# Substitutions in a nanobody against a mannose-6-phosphate isomerase domain protein

The starting design is a 113-residue nanobody (VHH) that sets all three CDR loops against a patch of target strands and loops. The target is a mannose-6-phosphate isomerase type II C-terminal domain-containing protein from the Terrabacteria group.

Target sequence: MNMYKNSQQETVERPWGNYTVLHQDAGYKVKIIEVNPGSKLSLQLHHKRSEHWVVLSGEAKITRDEEIFVLKPQESIDIPKEAKHRLENPTKVPLSIIEIQNGDYLEEDDIVRFDDIYGRTNS

Starting design: QVQLQESGGGLVQPGGSLRLSCAASGTLFIFSAFGWYRQAPGKERELVASISITGRTNYAESVEGRFTISRDNVKNTLYLQMNSLKPEDTAMYYCRDYATGSWGQGTQVTVSS

Predicted starting complex, target first:
């Protein structure tokens, strides 16, 4: 059963998992992100937004610039504008996080990907 | 202080069905993903099925099509419906809360004629 039954919230499928925008308004956007076992997002940065990630369930391996973090549920990390970052699920169980985006421009085209292992361009 | 209590195991003939339950307390159930695992004598504990916070499921190949994991967020209970049971499904079955890492005590399933 989908915990978020409001039909106005759209889940977007990705090769690594999915995300759902839970709420947005001027200056911020809140998503839940689910990462499949053994999957990872591309190494990326954003020019116009920062992000705050909170782990809900599972365990996250996080790259931020030159640092690697392993976060457990209830732990969090800030991702400043322009910081290279990657979210990975190195485990055999689902990973879920809340992502809070802050900035003046929060459209999905504000992304630079460095190692898109899924062959995506301009996505 | 998370507690997970499995129930519903027992002795069943091949081809039969059982429904396992895992009652959870001391956790914020709706913000956790869960899994069912099993361990046969002399073998490693293996993942059988998992269910994410939003209800997405995954299954081991050996049980796909026969087992169904589900969750009741009102009763804070995880289920495993096991159909078309085979002798090789005989094992101790455990639930696991991925937000806390906690395990239940297990419930025995024995498939024998």

Numbering is sequential along each chain and follows no antibody scheme. In CDR1, A33 makes a backbone hydrogen bond to target S57 and rests on P94. In CDR2, S52 and T54 hydrogen-bond to target E34, I53 lies against target I32, L56 and S96, and R56 forms a salt bridge with target E13. In CDR3, Y98 meets target G58, V93 and P94, while A99 touches target S57.

Every structure and binding effect here is computed by a prediction model, and none is measured. Each mutant is built on and compared with the best design so far, called the reference.

## Y98R + A99F

Binder Y98 lies against target V93 and P94 and bonds backbone to backbone with G58, while A99 touches target S57. Does Y98R + A99F improve affinity?

Result: No, predicted affinity drops sharply, and no reliable pose emerges. Arginine may suit the nonpolar patch poorly, or phenylalanine may crowd target S57.

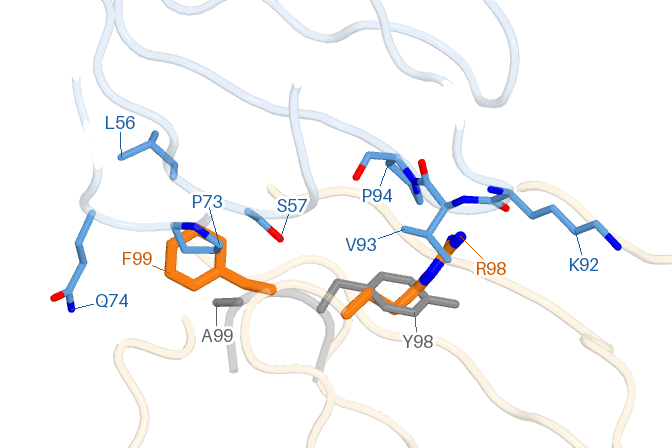
Y98R + A99F laid onto the earlier pose near target S57, V93 and P94, with old side chains gray, new ones orange and target residues blue. These views use one predicted model apiece and draw its polar contacts as dashes; the text counts only contacts that most of the models share.

## I30S + S32L

In CDR1, I30 has no steady contact and S32 grazes target S57. What is the binding outcome of I30S + S32L?

Result: Greatly impaired binding is predicted, with the binder's placement uncertain. Leucine may be too bulky beside target S57, though either substitution could be responsible.

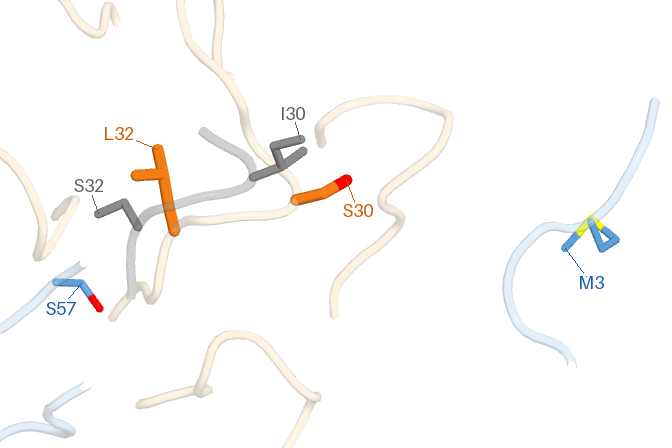
I30S + S32L with target M3 and S57.

## S32R

Binder S32, at the edge of target S57, now changes alone. After S32R, does the binder attach better?

Result: No, it is predicted to attach far less well and finds no convincing pose. This lightly touching position probably cannot accommodate a long, charged side chain.

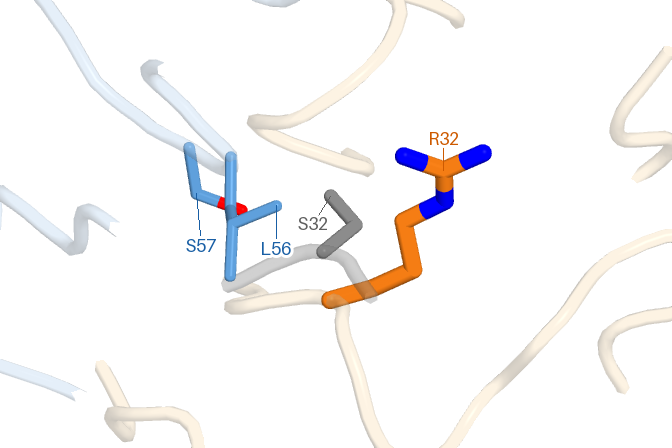
S32R beside target L56 and S57.

## S52T

In CDR2, S52 hydrogen-bonds to target E34. Following S52T, how does the binder compare with the reference?

Result: It is predicted to bind better and becomes the reference. Threonine keeps the hydrogen bond and adds packing against target E34 and P94, although binder A33 loses touch with P94. The extra methyl group likely fills space while the hydroxyl still serves the carboxylate.

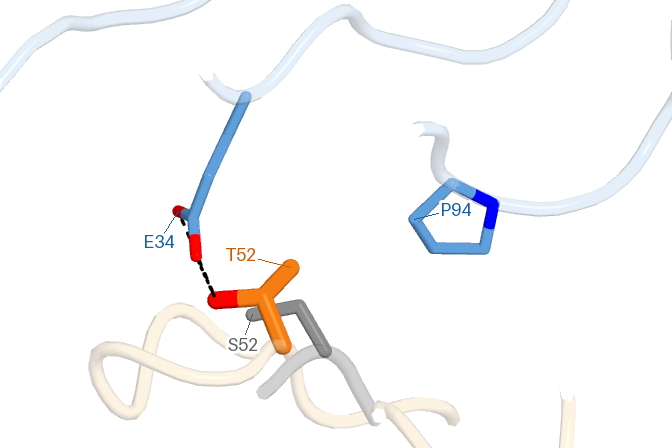
S52T with target E34 and P94.

## I53H

Binder I53 nestles against target I32, L56 and S96, with a backbone hydrogen bond to E34. Does I53H improve affinity?

Result: No, computed affinity falls steeply, and the pose becomes unreliable. A polar ring is probably a poor match for this largely aliphatic surface.

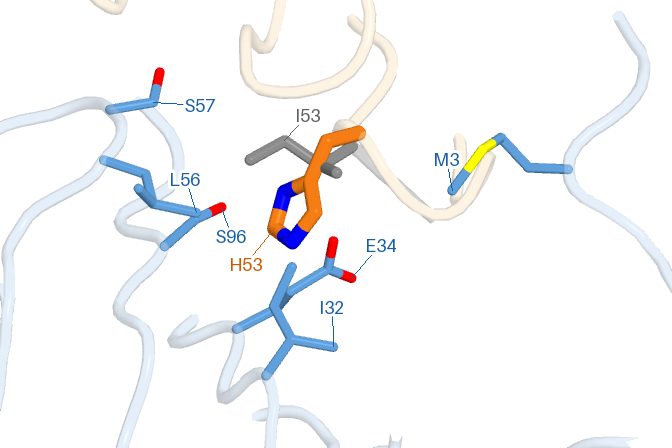
I53H laid onto the earlier pose near target I32, E34, L56 and S96.

## T52S + R96M + Y98P

Binder T52 engages target E34 and P94. In CDR3, R96 brushes target V93, and Y98 meets target G58, V93 and P94. What does T52S + R96M + Y98P do to binding?

Result: Predicted binding is severely impaired, with no trustworthy pose. Serine undoes the earlier gain, and proline removes both an aromatic ring and a backbone NH, so several losses may combine.

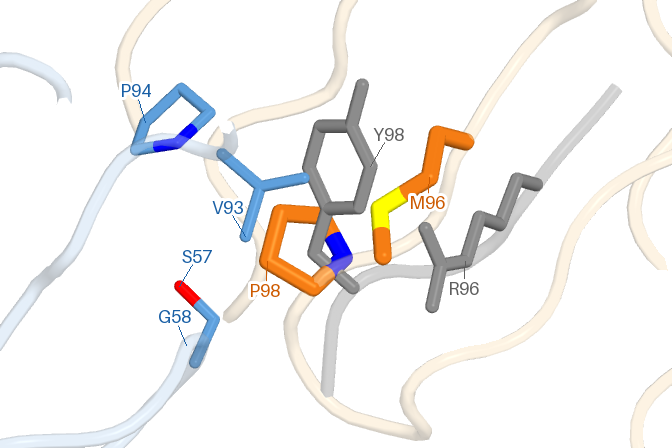
Y98P and R96M near target G58, V93 and P94.

## A33I

In CDR1, A33 hydrogen-bonds through its backbone to target S57. Does the binder attach better after A33I?

Result: No, it is expected to attach much less well, and its position is unresolved. A branched, nonpolar side chain may fit badly here.

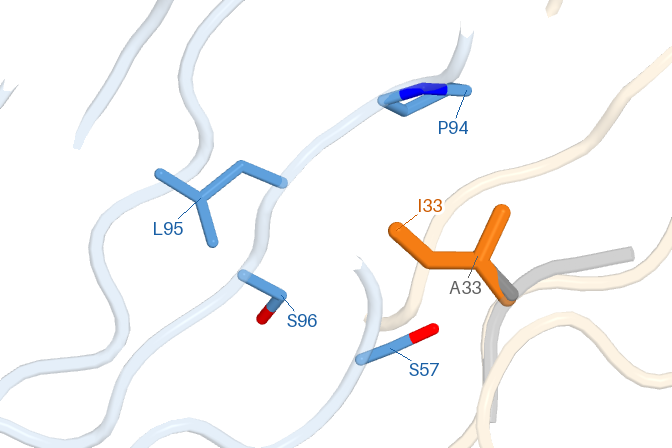
A33I with target S57, P94 and S96.

## A33H

The reference still has A33 and its backbone bond to target S57. How does binding compare following A33H?

Result: The mutant is predicted to bind far worse and cannot be placed with confidence. Histidine can form hydrogen bonds, but its ring may need too much room.

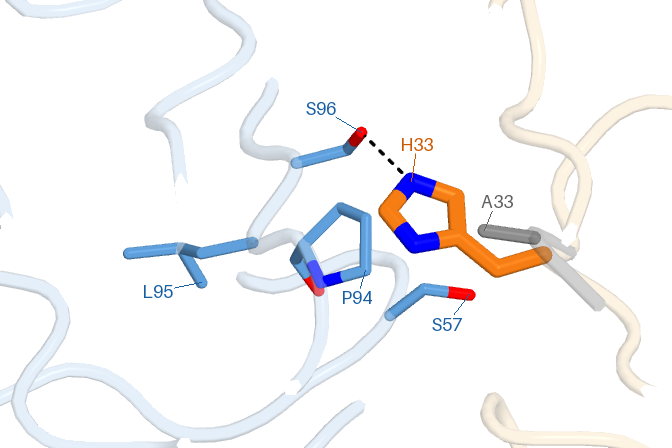
A33H with target S57, P94 and S96.

## A33N

The same alanine, bonded to target S57, now gives way to a side chain with an amide. Does A33N improve affinity?

Result: Yes, predicted affinity improves, and A33N is carried forward. N33 keeps the backbone bond, packs against target S57, and hydrogen-bonds to target S96 and the backbone of P94. Binder I53 loses its contact with S96. A compact amide seems to satisfy polar partners that alanine and isoleucine cannot, without the bulk of histidine.

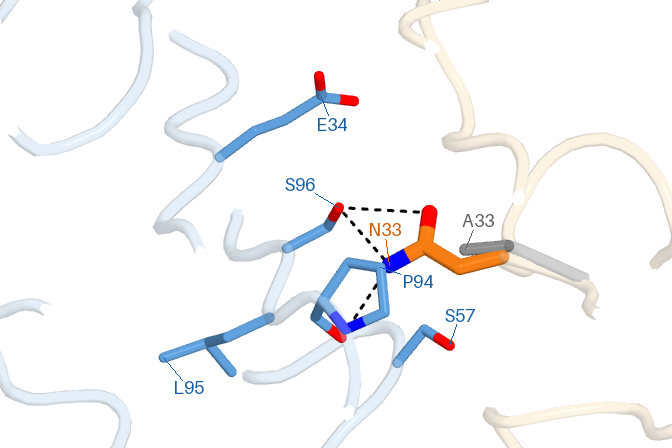
A33N among target S57, P94, L95 and S96.

## I30V + I53M + R96L

Binder I30 has no steady partner, I53 contacts target I32, L56 and E34, and R96 skims target V93. What is the binding outcome of I30V + I53M + R96L?

Result: Heavily impaired binding is predicted, without a dependable pose. I53M is a plausible cause because it alters the most engaged residue, but its effect is not isolated.

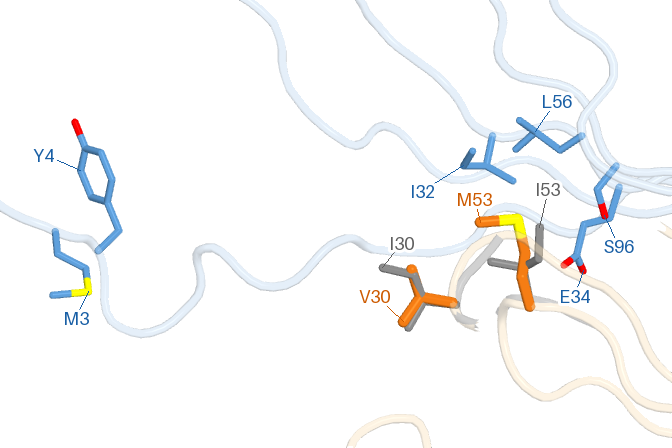
I53M and I30V with target M3, I32, E34 and L56.

## N33Y + I51T

Binder N33 bonds to target S57, P94 and S96, while I51 in CDR2 makes no lasting contact. After N33Y + I51T, does the binder attach better?

Result: No, modelled attachment is far weaker and the pose is in doubt. Tyrosine probably overfills the space that asparagine occupies, and I51T could also unsettle CDR2.

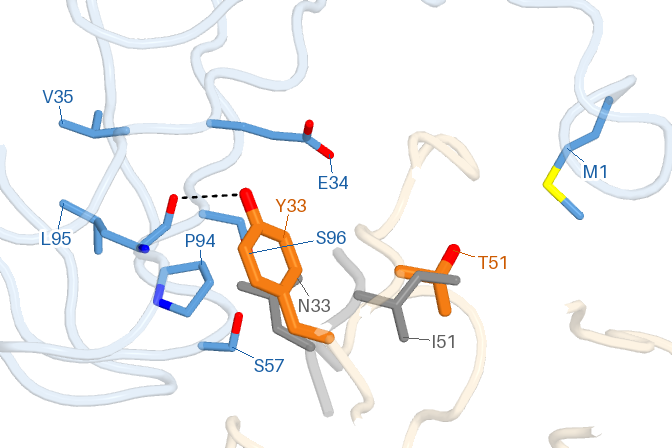
N33Y + I51T near target E34, S57, P94 and S96.

## F31S + I51V + Y98F

In CDR1, F31 grazes target L56 and S57. Binder I51 has no steady contact, and Y98 meets target G58, V93 and P94. How does F31S + I51V + Y98F compare with the reference?

Result: It is predicted to bind better, and all three substitutions are kept. F98 retains tyrosine's contacts and adds a backbone hydrogen bond to target S57, suggesting that the hydroxyl is dispensable. S31 only brushes target L56, and V51 remains unengaged. No single substitution can take the credit.

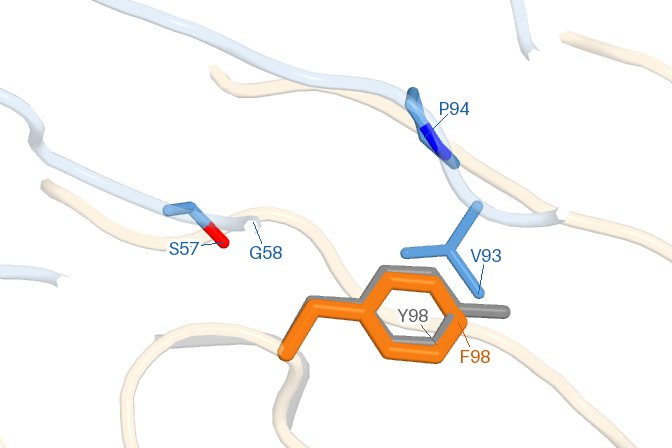
Y98F with target S57, G58, V93 and P94.

## S31F + T52S

Binder S31 lightly touches target L56, while T52 bonds to target E34 and packs against it and P94. Does S31F + T52S improve affinity?

Result: No, predicted affinity drops. S52 keeps the hydrogen bond but loses the packing, and F31 merely skims target L56 and S57. The missing methyl group is the likely cause, consistent with S52T alone.

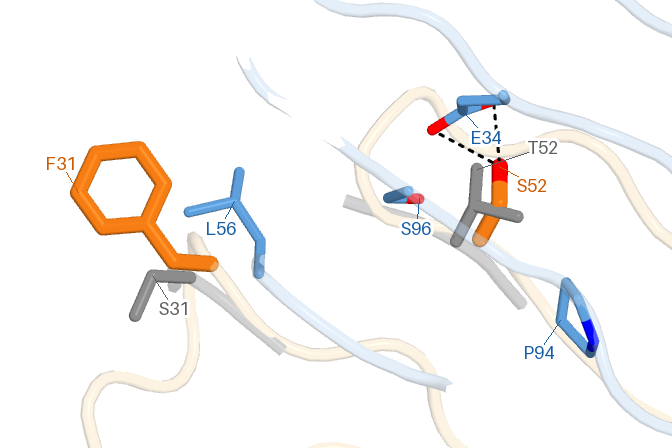
T52S and S31F near target E34, L56 and P94.

## S32T + R56D

Binder S32 brushes target S57, and R56 in CDR2 forms the salt bridge with target E13. What does S32T + R56D do to binding?

Result: Computed binding is greatly impaired, and no clear pose remains. Aspartate would put negative charge near target E13 and E34, which probably repel it. Threonine may add crowding.

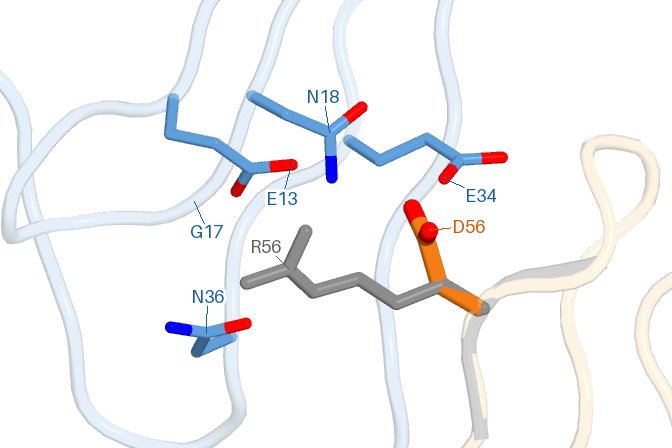
R56D laid onto the earlier pose near target E13, E34 and N36.

## R56K + N58F

Binder R56 pairs with target E13, while N58, also in CDR2, has no steady partner. Does the binder attach better after R56K + N58F?

Result: Yes, it is predicted to attach better, and this mutant becomes the reference. K56 preserves the salt bridge and hydrogen-bonds to target N36. F58 settles against target N36, P37 and P94. Aromatic rings often pack well on prolines, though both substitutions may contribute.

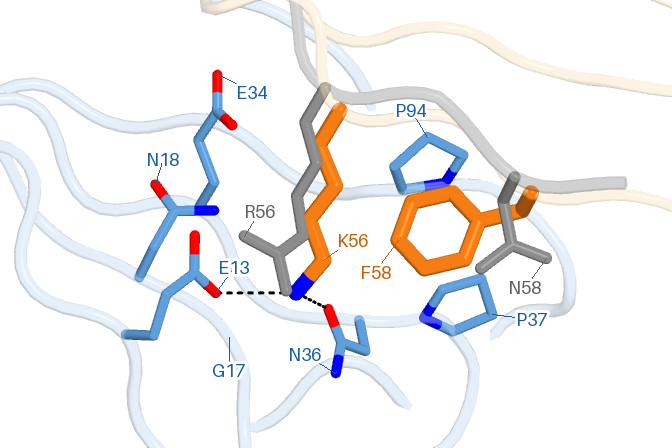
R56K + N58F with target E13, N36, P37 and P94.

## N33A + F58N

Binder N33 engages target S57, P94 and S96, and F58 covers target N36, P37 and P94. Following N33A + F58N, how does binding compare with the reference?

Result: It is predicted to be far worse. A33 keeps only the backbone bond, and N58 has no steady contact. Binder S32 and F98 also lose hydrogen bonds to target S57, although I53 regains target S96. The replaced side chains may therefore help seat the surrounding loops.

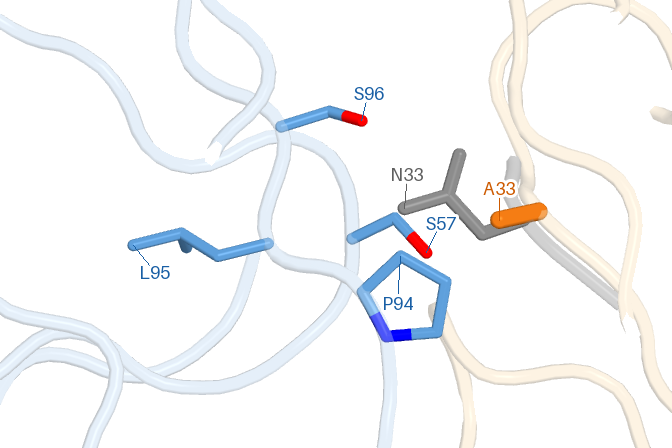
N33A with target S57, P94 and S96.

## S32R + F58V

In the reference, S32 hydrogen-bonds to target S57, and F58 lies on target N36, P37 and P94. Does S32R + F58V improve affinity?

Result: No, predicted affinity drops sharply. R32 only grazes target S57, V58 makes no lasting contact, and binder F98 loses its backbone bond to S57. Valine is probably too short to replace the ring, and arginine again appears ill-suited to position 32.

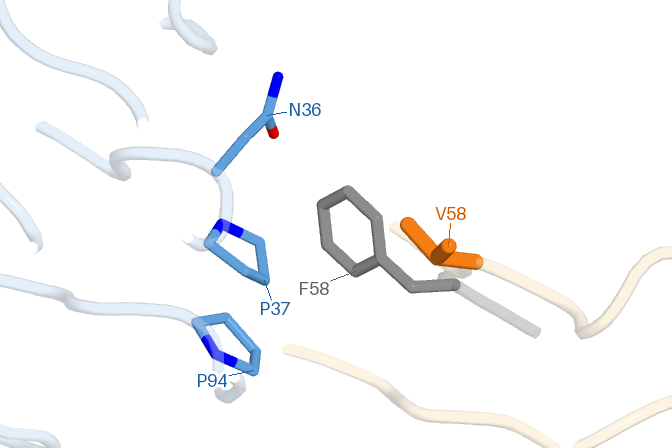
F58V with target N36, P37 and P94.

## What does this target want from a binder?

The best design carries F31S + A33N + I51V + S52T + R56K + N58F + Y98F. It is predicted to bind far better than the starting design, with a confidently modelled interface.

Best design: QVQLQESGGGLVQPGGSLRLSCAASGTLFISSNFGWYRQAPGKERELVASVTITGKTFYAESVEGRFTISRDNVKNTLYLQMNSLKPEDTAMYYCRDFATGSWGQGTQVTVSS

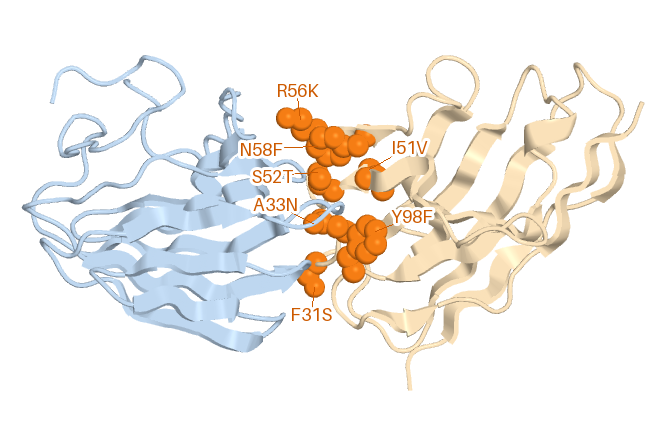
The whole final complex, with the target pale blue, the binder pale orange and side chains that differ from the start as orange spheres.

The predictions favor compact polar side chains at binder positions 32, 33 and 52: serine facing target S57, asparagine reaching target S96 and the P94 backbone, and threonine bonding to target E34 alongside binder T54. A33N and S52T have the clearest support, since each helps as a single substitution.

Around these, the predictions favor aliphatic I53 against target I32 and L56, and a positive charge at 56 opposite target E13. Aromatic rings at 58 and 98 flank target P94, with the former also covering P37 and the latter V93. The evidence for 56, 58 and 98 comes only from combined substitutions.

The predictions argue against arginine at 32, isoleucine or histidine at 33, and histidine at 53. Less directly, they discourage tyrosine at 33, an acid at 56 and the loss of either aromatic ring.